Interviewer: The target is a DUF1828 domain-containing protein, with this sequence: MTDEIISITKTKFYDAPDWFEAYKIITNRLNHINDHIIVYIVYSDPDYGWYYLTDDGYTVDEIYMWGIRIDEEFDMILEYVLGDDFEYIDTDGSYEIVSGEIYIDDDFGDELTNFLDTIEAVYKEFLG

The starting minibinder is: MSEADRVLRRGVEELAENPDDREVAVGFAEALAETYDDASQEVVEEAADALLDYALRKEDQSIYSIVQLARKRHRRAVRRRQ

Designer: All structures and outcomes here are computational predictions, untested by experiment.

Interviewer: The first trial swaps Q to D at position 61 of the binder. What happens?

Designer: It ranks far lower than the starting design. Q61, on the binder's fourth helix, rests against the target's F20, E21 and Y43 and hydrogen bonds to the backbone of E21 and Y43. With aspartate, the complex cannot be modelled reliably. The shorter, acidic side chain probably cannot reproduce those bonds.

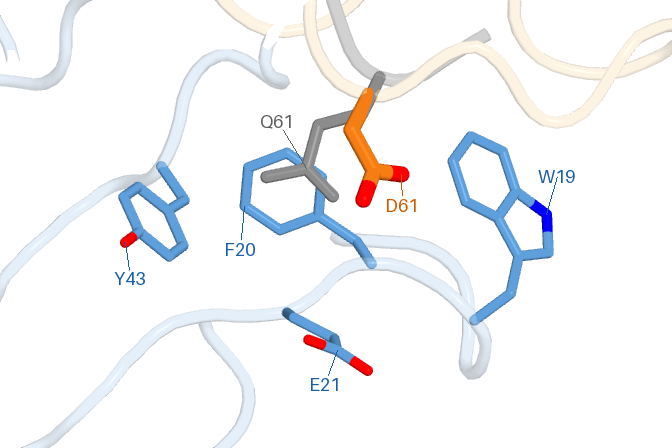
Q to D at position 61 near target F20, E21 and Y43, with the old side chain gray, the new one orange and target residues blue. Throughout, dashed lines are the polar contacts of just the one model drawn; a bond that most other predictions lack is treated as absent in the text.

Interviewer: What about R to A at position 73?

Designer: The predicted effect is strongly negative. R73, further along that helix, forms a salt bridge with E87 on a target strand. Alanine has neither the charge nor the reach for it, which may be why no dependable placement emerges.

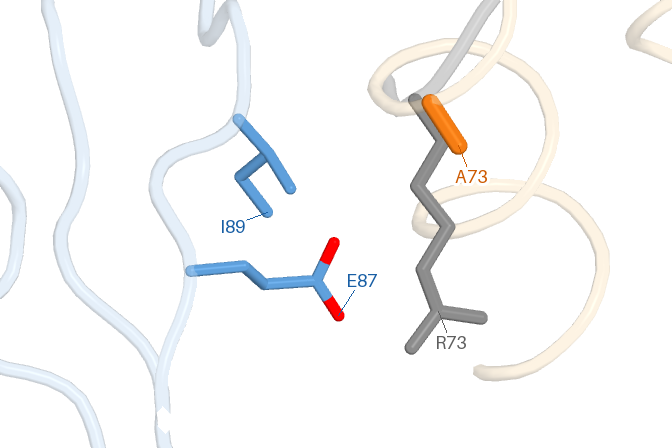
R to A at position 73, overlaid on the parent's pose near target E87 and I89.

Interviewer: And E to L at position 59?

Designer: It ranks about level with the parent, the best design so far. Both side chains lie against the target's W19 from the loop before the fourth helix, so that contact apparently needs no acid. Elsewhere, binder R80 gains contact with target D75, and binder Y64 loses W19. The starting design stays.

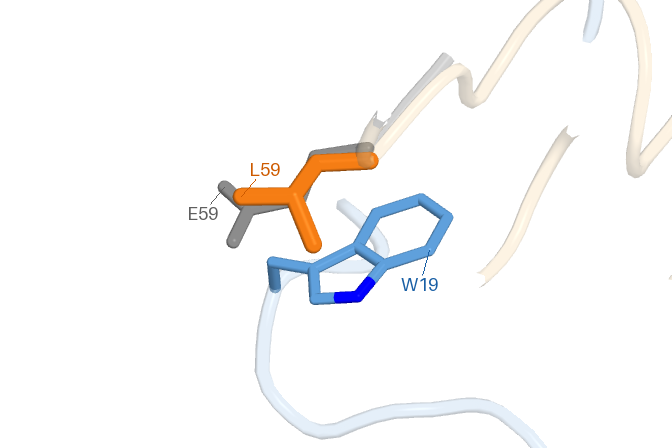
E to L at position 59, beside target W19.

Interviewer: Next come two swaps together: L to R at position 56 and E to K at position 59.

Designer: The pair outperforms in silico and becomes the parent. L56, on the third helix, sits against target P17, whereas arginine only grazes P17 and W19. K59 keeps the W19 contact, and binder R80 meets target D75, as in the neutral leucine trial. These contacts hardly explain the gain. Added positive charge may suit this acidic target, but neither swap can be credited alone.

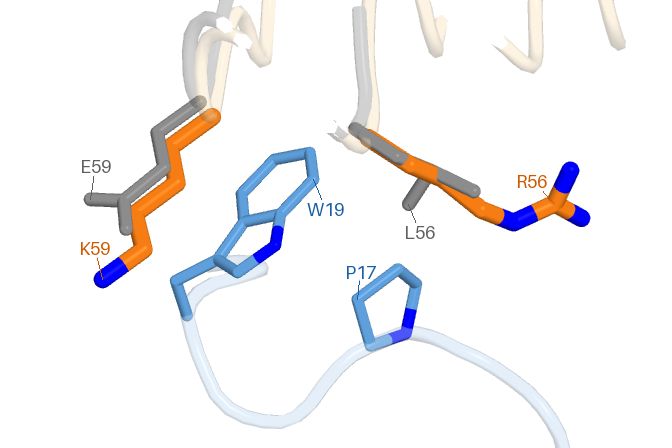
L to R at position 56 and E to K at position 59, near target P17 and W19.

Interviewer: How does Y to W at position 64 fare?

Designer: It is inferior by the score, so tyrosine stays. From the fourth helix, Y64 nestles against P17, W19 and F20 in a target loop. Tryptophan keeps P17 and F20 but trades W19 for A16, suggesting that the larger ring fits this loop less well.

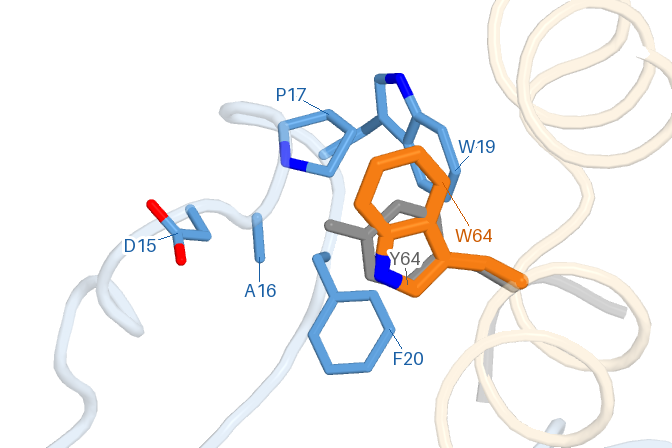
Y to W at position 64, among target A16, P17, W19 and F20.

Interviewer: What does S to I at position 65 do?

Designer: The predicted effect is positive, and the swap is carried forward. Serine only skims the target's F20, V42 and Y43. Isoleucine settles against F20, V42, W50 and Y52, although binder L69 loses contact with W50. A branched, nonpolar side chain seems to fill a hydrophobic patch that serine leaves mostly uncovered.

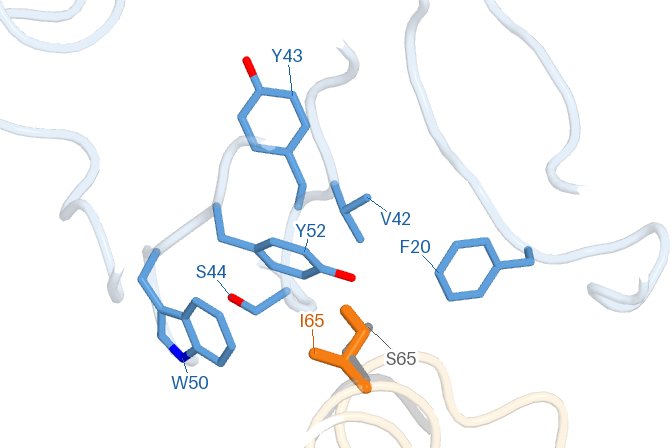
S to I at position 65, with target F20, V42, W50 and Y52.

Interviewer: Now take R to F at position 73 with R to G at position 76.

Designer: That variant underperforms badly in silico. In the parent, both arginines form salt bridges with target E87, and R76 also touches Y88 and hydrogen bonds to its backbone. The variant has no trustworthy docked structure. Both charges are gone, and glycine may weaken the helix, but the swaps' shares cannot be separated.

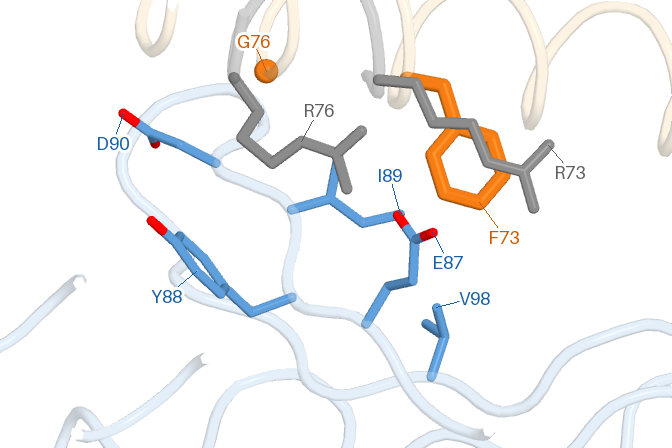
R to F at position 73 and R to G at position 76, near target E87 and Y88.

Interviewer: What about Q to F at position 61 with L to F at position 69?

Designer: It ranks far lower. The parent's Q61 hydrogen bonds to the target backbone at E21 and Y43, while its L69 leans on target Y52. The variant's placement is too uncertain to read contacts from. A phenylalanine side chain cannot make those bonds, a plausible cause, though the swap at 69 may contribute.

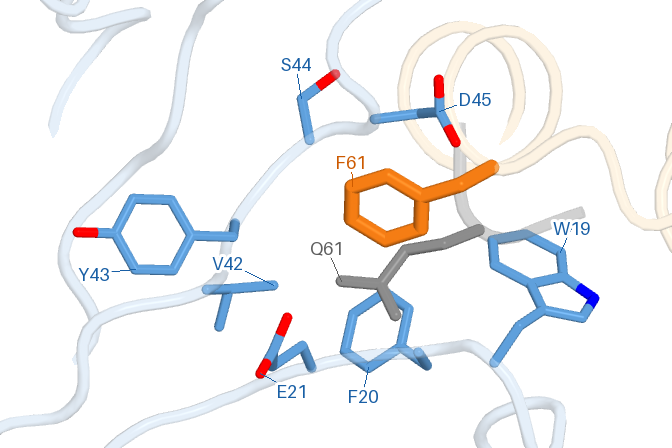
Q to F at position 61, near target F20, E21 and Y43.

Interviewer: And A to L at position 55 with L to F at position 69?

Designer: This pair is far inferior by the score. On the third helix, position 55 only brushes target W19 with either side chain. F69 keeps Y52 and adds the target's I89 and V98. Binder S62 gains a backbone hydrogen bond to target D45, while binder R73 loses its packing against E87. The contacts do not explain so large a drop, and either swap could be responsible.

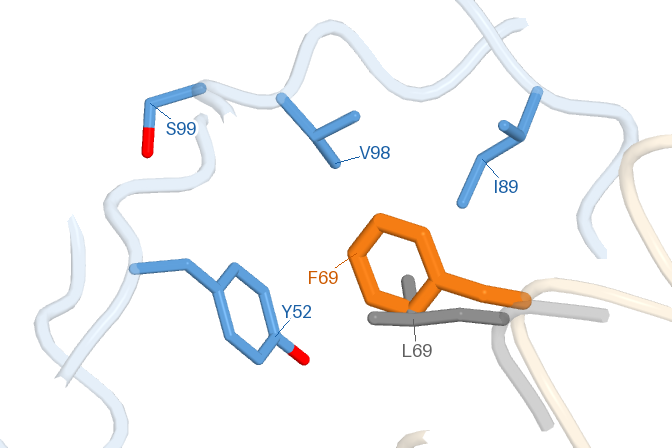
L to F at position 69, with target Y52, I89 and V98.

Interviewer: What comes of E to A at position 13?

Designer: The predicted effect is neutral, and the parent stays. This position is on the binder's first helix, where neither side chain makes lasting contact with the target, so there is probably little to gain or lose.

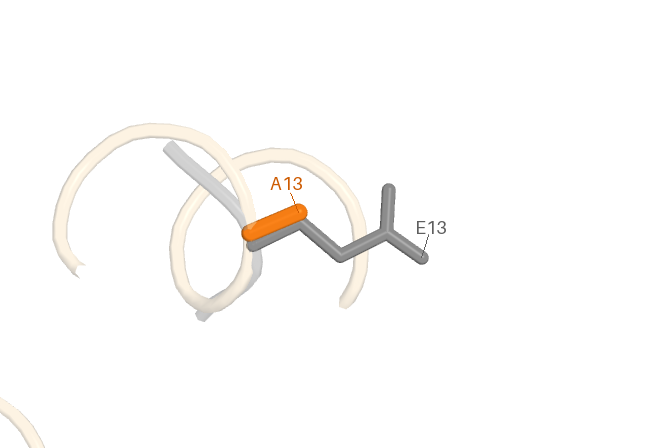
E to A at position 13, with no target residue close enough to draw.

Interviewer: How about R to D at position 56?

Designer: It underperforms in silico. Aspartate makes a hydrogen bond to target W19, where arginine has only glancing contact with P17 and W19. Meanwhile, binder R73 stops packing against target E87. The cause is unclear, but a new hydrogen bond evidently does not guarantee a better design.

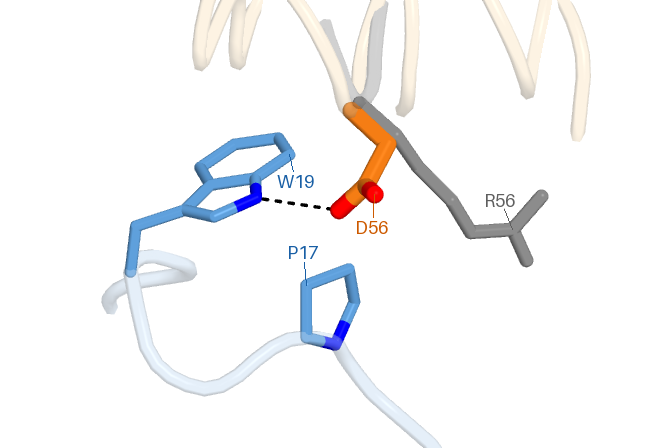
R to D at position 56, near target P17 and W19.

Interviewer: What happens with Y to M at position 64?

Designer: The predicted effect is heavily negative. Tyrosine's ring lies against target P17, W19 and F20, and with methionine the binder finds no reliable position. Taken with the tryptophan result, this suggests that the loop wants a flat ring of about tyrosine's size.

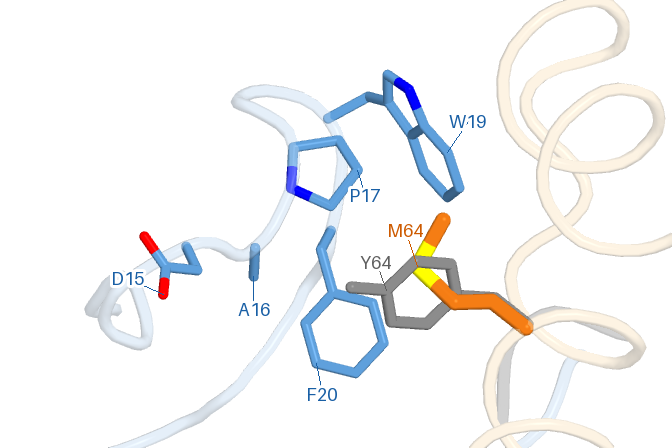
Y to M at position 64, overlaid on the parent's pose near target P17, W19 and F20.

Interviewer: And R to N at position 73 with R to Q at position 76?

Designer: The variant ranks much lower, and its modelled complex is unreliable. Both amides can hydrogen bond, but they are shorter than arginine and uncharged, so neither can supply the parent's salt bridges to target E87. Polarity alone seems insufficient, though this trial cannot say which swap costs more.

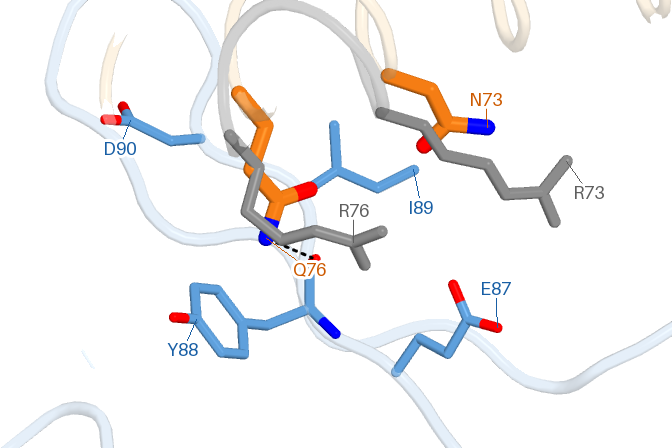
R to N at position 73 and R to Q at position 76, near target E87 and Y88.

Interviewer: What does R to E at position 56 give?

Designer: It is essentially tied by the score, so arginine stays. Glutamate rests on target P17, which arginine only grazes. Elsewhere, binder R22 forms a salt bridge with target D47, binder S62 makes a backbone hydrogen bond to D45, and binder I66 meets W50, all without net benefit. Since glutamate is tolerated, negative charge alone is unlikely to explain the aspartate result.

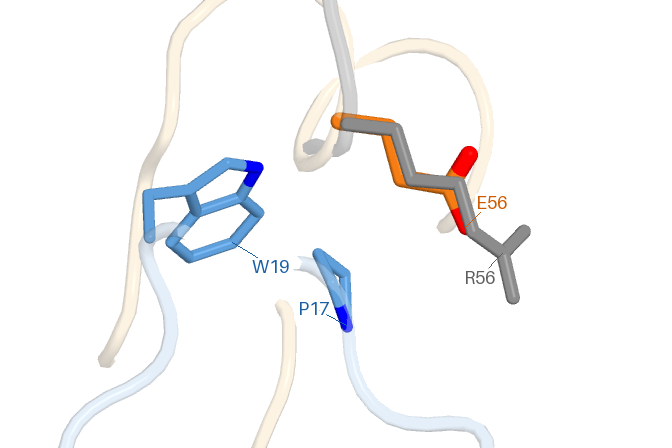
R to E at position 56, near target P17 and W19.

Interviewer: How does L to M at position 69 fare?

Designer: It is superior by the score and becomes the parent. Leucine touches target Y52, while methionine extends across Y52, I89 and V98 on the target's strands. The binder's R22, S62 and I66 gain the same contacts as in the previous, neutral trial, so those alone are an unlikely explanation. Phenylalanine reaches the same target residues in a pair that fares poorly, so methionine's flexibility may matter, though the accompanying swap at 55 clouds that comparison.

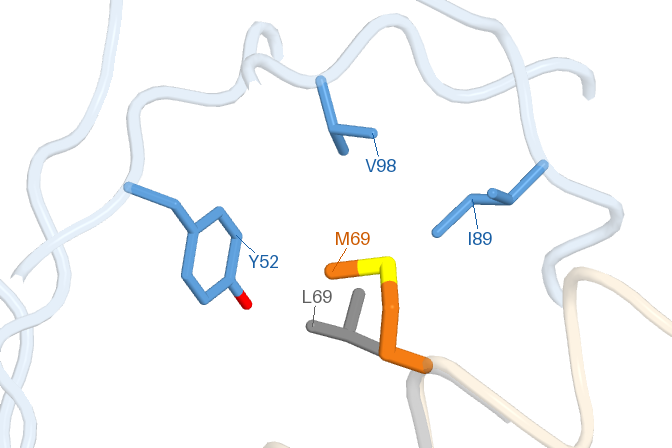
L to M at position 69, with target Y52, I89 and V98.

Interviewer: And Q to L at position 61?

Designer: It underperforms by a wide margin in silico. The parent's Q61 touches target F20, hydrogen bonds to the backbone of E21 and Y43, and bonds to D45 through its own backbone. With leucine, no convincing complex is predicted. Leucine is similar in size but lacks the amide, pointing again to the side chain's hydrogen bonds.

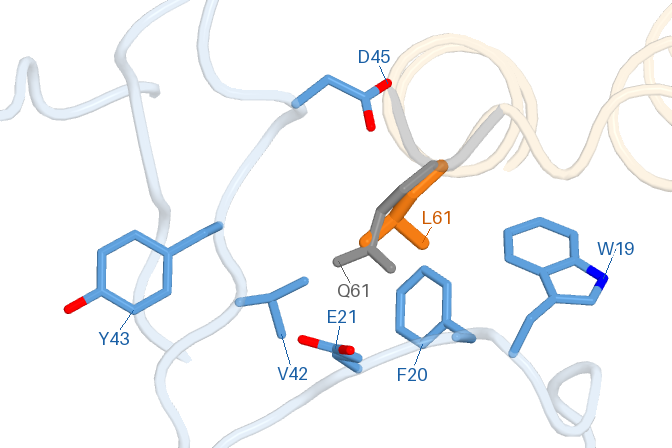
Q to L at position 61, overlaid on the parent's pose near target F20, E21, Y43 and D45.

Interviewer: Which design is best overall?

Designer: The one carrying L to R at position 56, E to K at position 59, S to I at position 65 and L to M at position 69. It ranks far higher than the start, with a confidently predicted interface. Its sequence is: MSEADRVLRRGVEELAENPDDREVAVGFAEALAETYDDASQEVVEEAADALLDYARRKKDQSIYIIVQMARKRHRRAVRRRQ

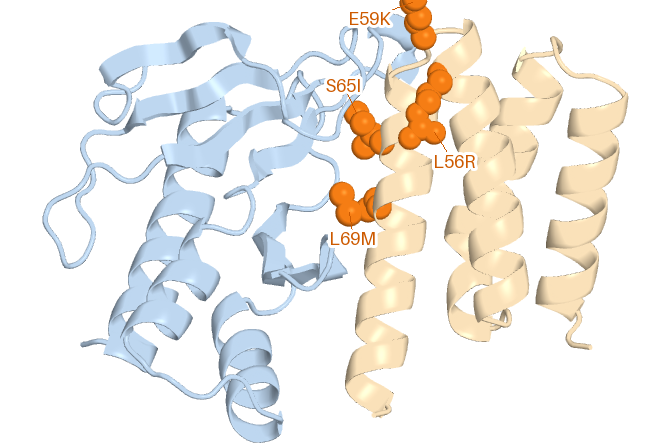
The final complex, with the target pale blue, the binder pale orange and side chains that differ from the start as orange spheres.

Interviewer: What does this target want from a binder?

Designer: The predictions favor an interface carried mainly by the binder's fourth helix. At one end, they prefer glutamine at 61 for the target backbone at E21 and Y43, and tyrosine at 64 against P17, W19 and F20. In the middle, they favor nonpolar side chains: isoleucine at 65 for F20, V42, W50 and Y52, and methionine at 69 for Y52, I89 and V98.

Further along, they favor long, positive side chains, with R73 and R76 pairing with target E87, although R76 is only ever changed alongside R73. The binder's K72, R75, R79 and R80 form modelled salt bridges with the target's E96, D92, D90 and E79, respectively, but no trial tests them. Binder positions 13, 56 and 59 appear more forgiving.

The predictions argue against replacing Q61 or Y64, removing the charges facing E87, placing aspartate at 56, or combining leucine at 55 with phenylalanine at 69.